# Reshaping a minibinder for the Mesorhizobium S23 ribosomal protein

The surface our binder covers is a patch of helices and adjoining loops, where charged side chains lie beside aliphatic and aromatic ones. It belongs to the S23 ribosomal protein from Mesorhizobium.

The target sequence: MVKAEGYVKRAKDLEVYKRAYVVSLAVHKATLAFPKIEQYALADQLRRSSKGICANLAEGFAKQSHSKAEFGRFISMAIGSCSEVETWISYAFDLEYISQAQRDEWLQSYGQVYGMLVNLRVKLG

The starting minibinder, 63 residues long: SFRLTDEETRQLEELVAYLSRKIDELKAQAAASEDPAEIERLTYQIMDLTDDVIVLIFLYGPQ

In silico complex, binder last:
């Protein structure tokens, strides 16, 4: 009987990756309207931390890091990026750079991403 | 490099099959539900289990 084809999974196949990616694009686009001084400060921090989630997931799926322990370390780093971006979103709202609707939407999305990453991390031990 | 025994491979295949059936059951429950809060909760459960399967295949599946 022919076995099912071996399938190599990539970070972009993860549902958590897809969700983080979409919201990080929205964050990037919105930060372009921030005051010029913030382009080298809060806007830059938001763009880096929001994209860091997917970057860490992708690095965790690199062939040289497919051990359970190594993958878990990259998930932990993605969790850190998620917490960081939530902090910067709060500052962006309090400084009136984003609307309450944007803040609520982004915090809901990153809250979901955070929960999904934690669930993965716990199951890796 | 990491290799599974025949018994561990069987156990992995059984776990993936179980999770896939659980995902299908949750999808059916979500499709039958008229409660937005329940649909949202089921949707996240489905997403979590889907990622569990992907991670299991990545870590332990054929290379």

Every structure and outcome here comes from computation rather than measurement.

At the start, the binder meets the target with its second helix, running from target Gln112 past Glu15 to Phe71 and Lys68. Each round makes substitutions in the best design so far, which we call the parent.

## Round 1: Ala28Glu

We begin in the binder's first helix, where Ala28 has no steady contact with the target. The Ala28Glu variant is predicted to bind less tightly than the parent. Glutamate finds no partner either, so the contacts don't explain the loss. We keep alanine.

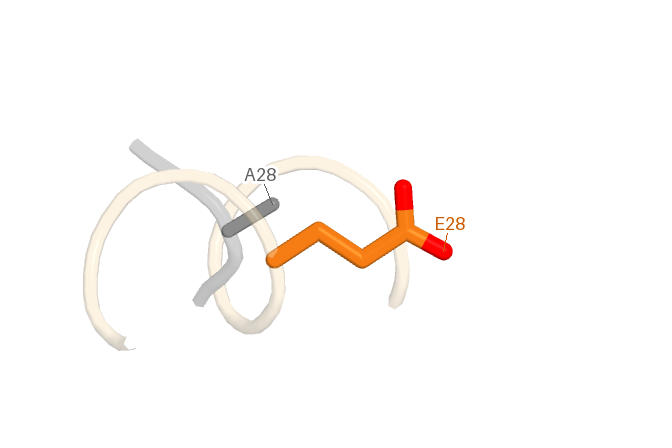
Ala28Glu, with the old side chain gray and the new one orange; target residues, blue in close-ups, are too distant to appear here. In every panel, a dashed line is a polar contact in that particular model; some don't hold up in repeat predictions, and the text doesn't count them.

## Round 2: Met47Leu, Asp52Ser and Tyr60Phe

Along the second helix, Met47 rests against target Glu15, Arg19 and Met116, Asp52 forms a salt bridge with target Lys123, and Tyr60 grazes target Lys68. With these substitutions, binding is expected to fall sharply, so the parent stays. The variant cannot be placed reliably on the target. Serine cannot keep the salt bridge, which may matter, but the three effects are inseparable.

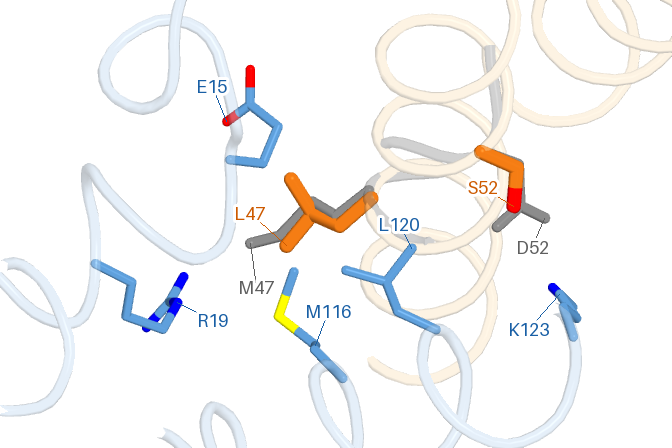
Met47Leu and Asp52Ser laid onto the parent's pose, with target Glu15, Arg19, Met116 and Lys123.

## Round 3: Arg10Ile, Glu13Asp and Thr50Lys

Binder Arg10 and Glu13, in the first helix, make no lasting contact, while Thr50, in the second, leans on target Glu15. Predicted binding surpasses the parent's, and all three substitutions go forward. The binder's new Asp13 brushes target Tyr7, and Lys50 lies against Glu15. A positive charge beside that glutamate plausibly helps, though we cannot credit lysine alone.

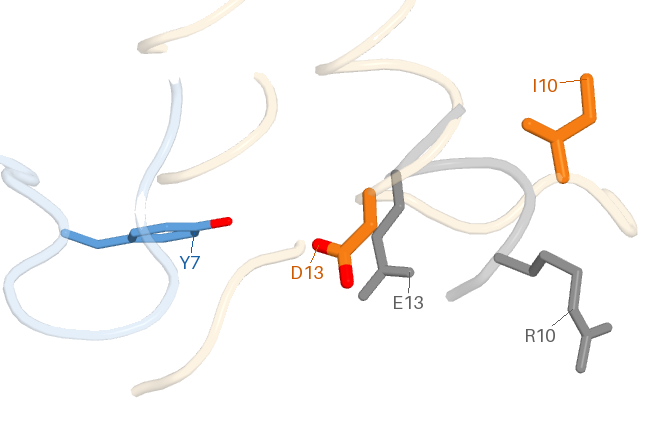
Glu13Asp and Arg10Ile, with target Tyr7.

## Round 4: Asp13Met, Lys50Tyr and Pro62Tyr

Binder Asp13 lightly touches target Tyr7, Lys50 meets target Glu15, and Pro62, in the terminal loop, sits against Tyr7. Set against the parent, the variant's modelled binding is judged far worse, and we drop it. No dependable pose emerges. Losing lysine's charge or proline's rigidity could each contribute.

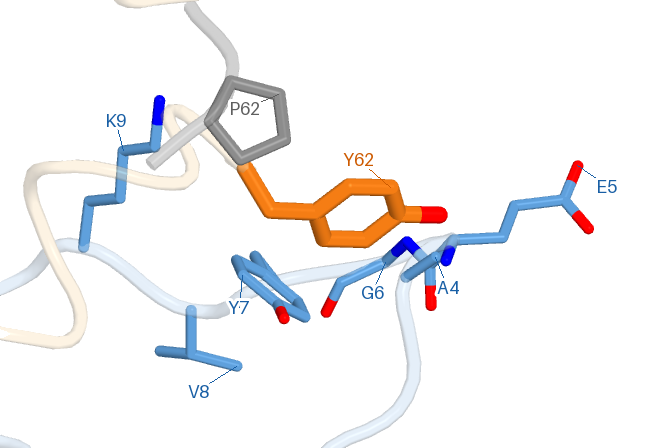
Pro62Tyr laid onto the parent's pose, with target Ala4 through Lys9.

## Round 5: Asp48Leu

Asp48, in the binder's second helix, touches target Asn119 and hydrogen-bonds to it. With Asp48Leu we get a stronger predicted binder, and a new parent. Leucine gives up the hydrogen bond but nestles against target Met116 and Asn119, while binder Val55 gains contact with target Leu120. This substitution stands alone, so it earns the credit. Probably a nonpolar side chain suits the neighbourhood of Met116 better than a carboxylate, which is costly to take out of water.

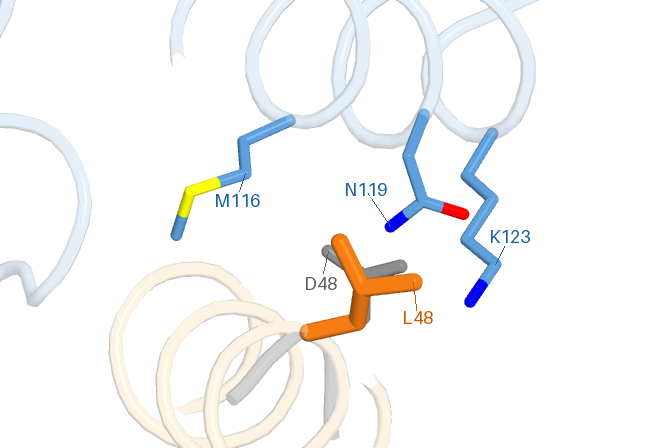
Asp48Leu, with target Met116, Asn119 and Lys123.

## Round 6: Asp51Glu, Ile54Leu and Pro62Ile

In the second helix, Asp51 lies against target Leu14 and Glu15 and hydrogen-bonds to the backbone of Glu15 and Val16. Ile54 touches target Lys9, Asp13, Leu14 and Phe61, and the loop's Pro62 meets target Tyr7. This variant is predicted to bind far less tightly, so the parent stands. Its placement is too uncertain to give contacts. Backbone hydrogen bonds demand precise geometry, which makes glutamate's extra length one suspect.

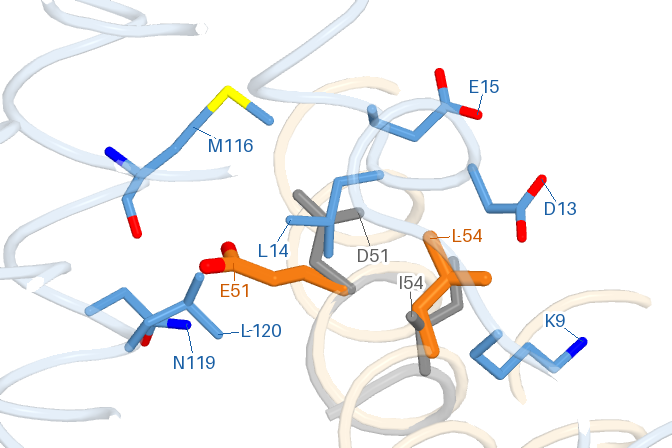
Asp51Glu and Ile54Leu laid onto the parent's pose, with target Lys9, Asp13, Leu14 and Glu15.

## Round 7: Glu40His and Asp51Trp

Glu40, earlier in the second helix, skims target Gln108 and Gln112, while Asp51 holds the target backbone at Glu15 and Val16. Once both are replaced, binding is expected to drop steeply, and neither substitution is kept. There is no trustworthy pose, but tryptophan cannot accept aspartate's hydrogen bonds and may well be too bulky here.

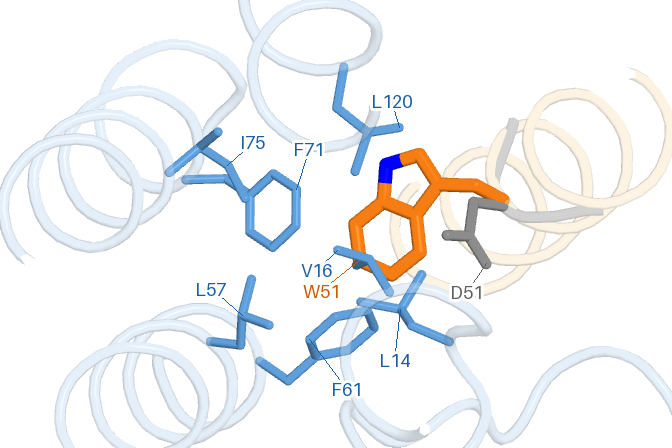
Asp51Trp laid onto the parent's pose, with target Leu14, Val16, Phe61, Phe71 and Leu120.

## Round 8: Tyr44Phe and Met47Ala

On the second helix, Tyr44 covers target Gln112 and Met116, and Met47 reaches target Glu15, Arg19 and Met116. Computed binding exceeds the parent's, and we carry both substitutions forward. Phe44 keeps the same partners without the hydroxyl, while Ala47 touches only Glu15. So a design can improve while shedding contacts. Perhaps alanine favors the helix or eases crowding, though this round cannot divide the credit.

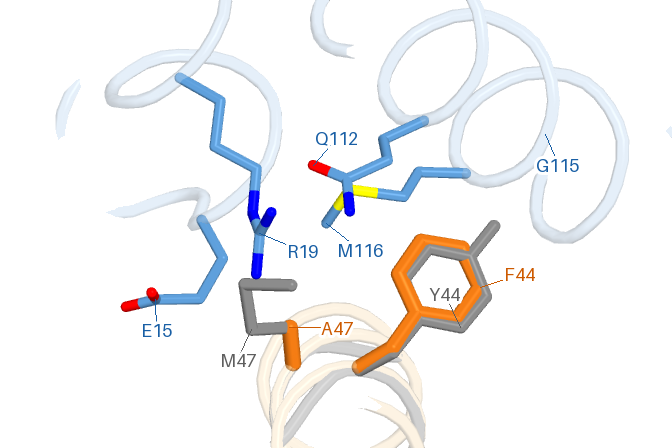
Tyr44Phe and Met47Ala, with target Glu15, Arg19, Gln112 and Met116.

## Round 9: Arg41Ala

Arg41 sits in the binder's second helix without a regular partner on the target. The variant's predicted binding is judged about equivalent to the parent's. Alanine has no partner either, suggesting that this side chain matters little to the interface. The parent keeps arginine.

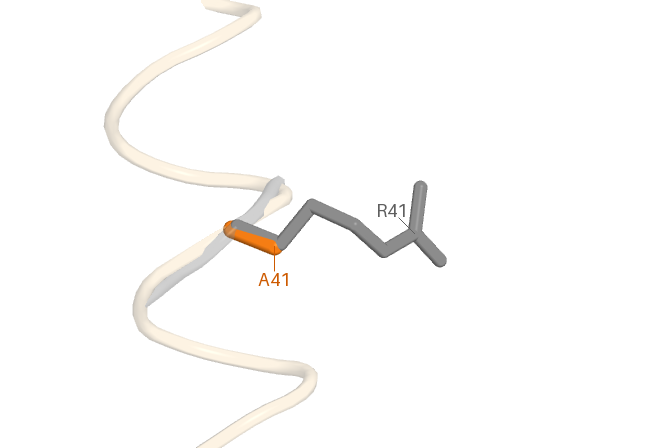
Arg41Ala, with no target residue near enough to draw.

## Round 10: Leu42Lys, Thr43Ile and Ile46Thr

Of these second-helix residues, Thr43 just reaches target Arg19, while Leu42 and Ile46 have no steady contact. The result is a stronger predicted binder, which becomes the parent. Locally little changes: Ile43 still grazes Arg19, and the other two remain unengaged. But in the first helix, binder Thr9 and Asp13 now settle against target Tyr7, and that aspartate forms a salt bridge with target Lys9. Together, the substitutions may adjust how the binder's helices sit.

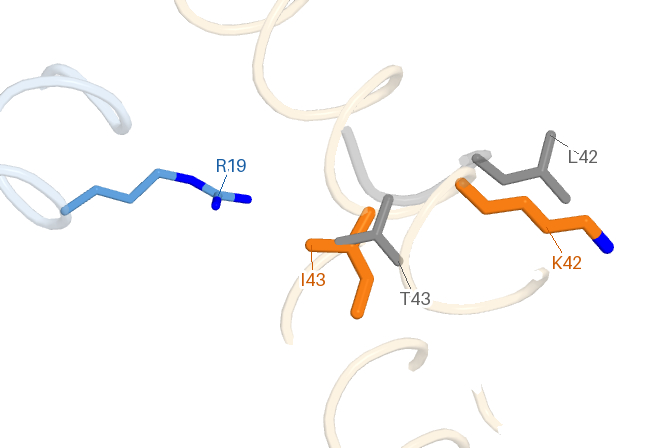
Thr43Ile and Leu42Lys, with target Arg19.

## Round 11: Asp13Ala and Ile54Leu

Binder Asp13 has those contacts with target Tyr7 and Lys9, and Ile54 fits among target Lys9, Asp13, Leu14 and Phe61. The variant is predicted to bind less tightly, and we set it aside. Ala13 still touches Tyr7 but loses the salt bridge, Leu54 misses Phe61, and binder Ile57 leaves Lys9. Either the missing charge or the altered branching could be responsible.

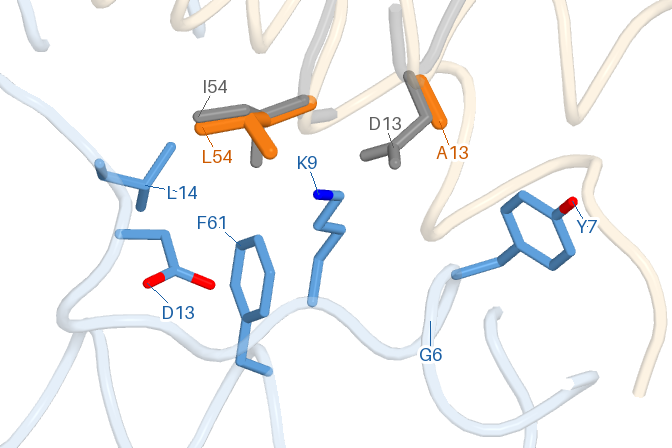
Ile54Leu and Asp13Ala, with target Tyr7, Lys9, Asp13, Leu14 and Phe61.

## Round 12: Asp13His, Phe44His and Leu48Val

In the parent, Asp13 pairs with target Lys9, Phe44 rests on target Gln112 and Met116, and Leu48 on target Met116 and Asn119. With all three replaced, binding is expected to decrease greatly, so nothing is kept.

His13 hydrogen-bonds to the target backbone at Gly6 and Val8, and His44 to target Arg19. However, the salt bridge is gone, Val48 scarcely reaches its partners, binder Thr9 leaves target Tyr7, and binder Ile54 and Ile57 leave Lys9. The new hydrogen bonds apparently cannot repay those losses.

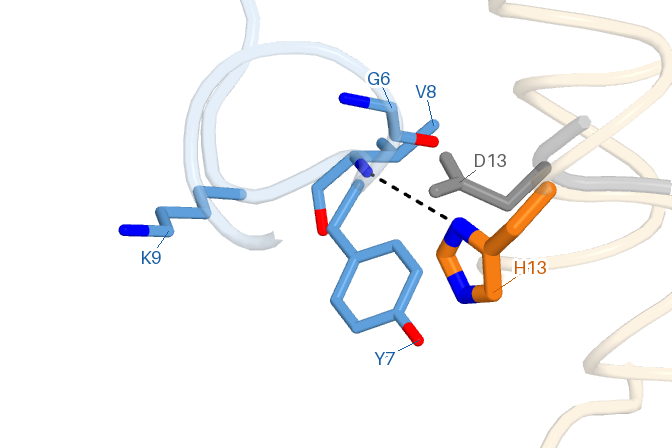
Asp13His, with target Gly6, Tyr7, Val8 and Lys9.

## Round 13: Phe44Tyr

Here the hydroxyl returns to binder position 44, whose ring lies on target Gln112 and Met116. Predicted binding resembles the parent's, and phenylalanine stays. Tyrosine touches the same residues, so the hydroxyl seems unimportant. That points to Met47Ala as the likelier source of the gain in round 8, although the surrounding sequence has since changed.

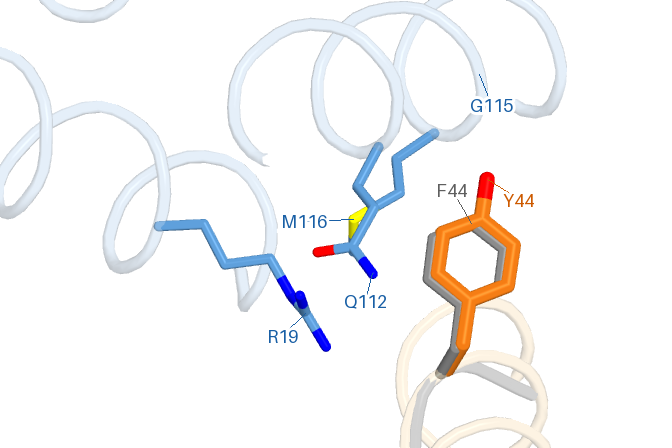
Phe44Tyr, with target Arg19, Gln112, Gly115 and Met116.

## Round 14: Asp51Tyr, Ile54Asn and Phe58Lys

These residues line one face of the second helix. Asp51 bonds to the target backbone, and Ile54 touches target residues including Leu14 and Phe61. Phe58 sits among target Phe61, His66 and Phe71, its backbone hydrogen-bonded to His66. Modelled binding is judged far worse than the parent's, and we discard the variant. The binder adopts a different pose, with none of the new residues in steady contact. Removing hydrogen bonds and nonpolar packing together probably leaves too little to hold the original arrangement.

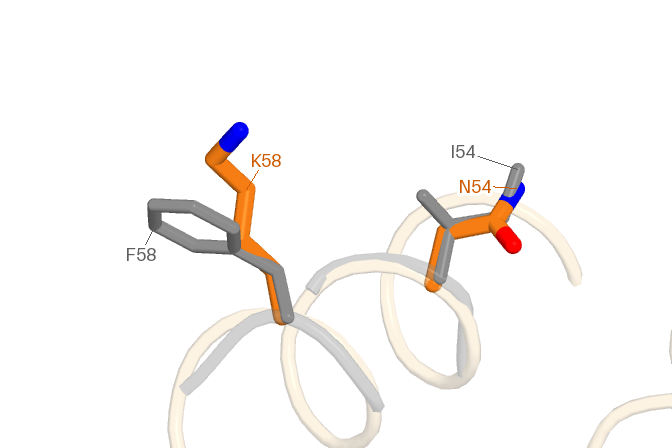
Phe58Lys and Ile54Asn, with the parent laid onto the new pose and no target residue close enough to draw.

## Round 15: Phe44Glu and Leu59Ser

Phe44 meets target Gln112 and Met116, while Leu59, near the end of the same helix, meets target Lys68 and Phe71. This gives a much weaker predicted binder, and the parent remains. Glu44 hydrogen-bonds to Gln112 but loses the ring's packing, and Ser59 keeps only Lys68. Binder Phe58 also loses its hydrogen bond to target His66. New contacts appear elsewhere, including a hydrogen bond from binder Tyr60 to Lys68, but the lost nonpolar surface likely outweighs them.

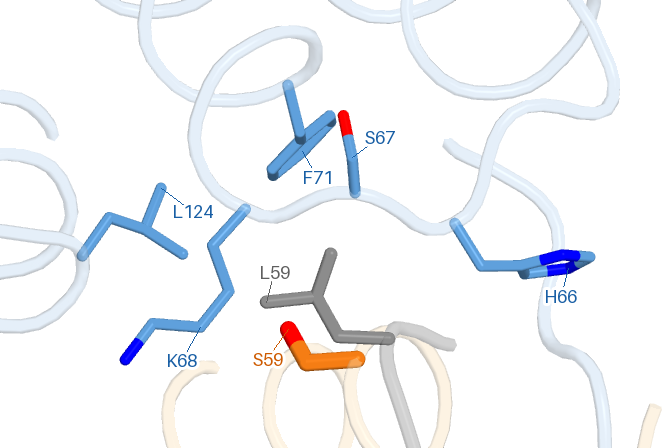
Leu59Ser, with target His66, Lys68, Phe71 and Leu124.

## Round 16: Lys27Arg, Phe44Tyr and Asp51Glu

Lys27, in the first helix, grazes target Glu15. Phe44 rests on target Gln112 and Met116, and Asp51 bonds to the target backbone at Glu15 and Val16. The variant is predicted to bind far less tightly and is not kept.

Arg27 forms a salt bridge with Glu15 but approaches the like charge of target Arg19, and Tyr44 keeps the ring's contacts. Glu51 loses the backbone bonds and instead hydrogen-bonds to target Asn119, while binder Ile54 leaves target Lys9. Since Phe44Tyr alone is about neutral, suspicion falls on Glu51, though Arg27 may contribute.

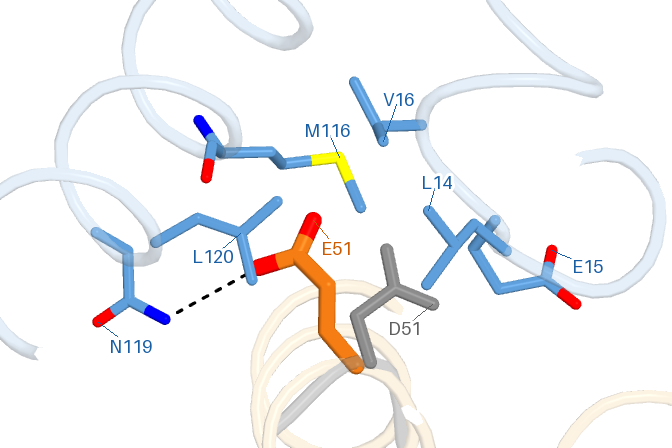
Asp51Glu, with target Leu14, Glu15, Val16, Met116, Asn119 and Leu120.

## Round 17: Ile43Arg, Asp51Gly and Tyr60His

In the second helix, Ile43 and Tyr60 lightly touch target Arg19 and Lys68 respectively, and Asp51 grips the target backbone. With these substitutions, binding is expected to fall far below the parent's, so we keep none. The pose changes: Arg43 and Gly51 have no steady partners, and His60 touches target Ile37 and bonds to its backbone. Glycine removes the carboxylate and may loosen the helix, a plausible cause that this round does not isolate.

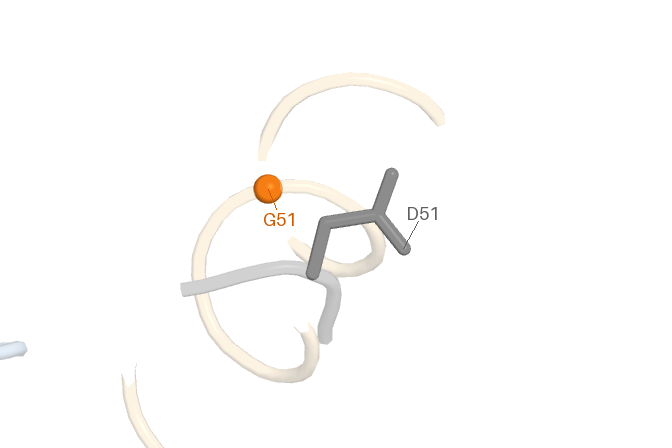
Asp51Gly, with the parent laid onto the new pose and no target residue within drawing range.

## The resulting design and what the target wants

The best design is the one from round 10, predicted to bind far better than the start, with a confidently modelled interface. It carries Arg10Ile, Glu13Asp, Leu42Lys, Thr43Ile, Tyr44Phe, Ile46Thr, Met47Ala, Asp48Leu and Thr50Lys.

Its sequence: SFRLTDEETIQLDELVAYLSRKIDELKAQAAASEDPAEIERKIFQTALLKDDVIVLIFLYGPQ

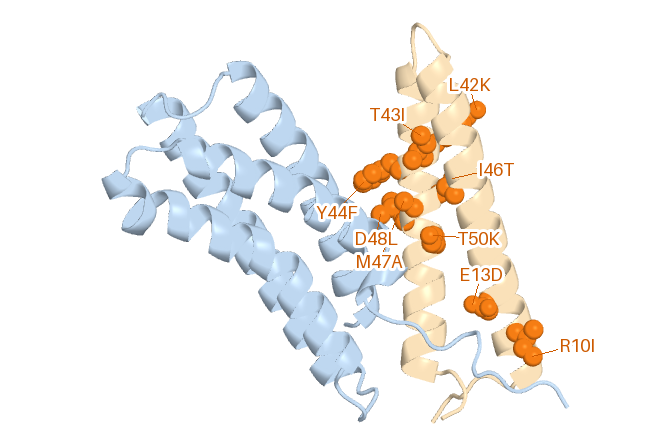
The final complex, with the target pale blue, the binder pale orange and side chains that differ from the start as orange spheres.

So what does this surface ask of a binder? The predictions favor aspartate at binder position 51, hydrogen-bonded to the target backbone at Glu15 and Val16. Every variant replacing it fares far worse, although each carries other substitutions too.

Around it, they favor a nonpolar stripe: phenylalanine or tyrosine at 44 and leucine at 48 against target Met116, then Ile54, Val55, Phe58 and Leu59 across target Leu14, Phe61, Phe71 and Leu120. Leucine at 48 has the cleanest evidence, and a small alanine appears to suit 47.

At the edges, the favored design pairs opposite charges: binder Asp13 with target Lys9, binder Lys50 with target Glu15, and binder Asp52 with target Lys123.

The predictions argue against removing those charges, lengthening or otherwise replacing Asp51, and trading the stripe's packing for polar side chains, even when they bring new hydrogen bonds.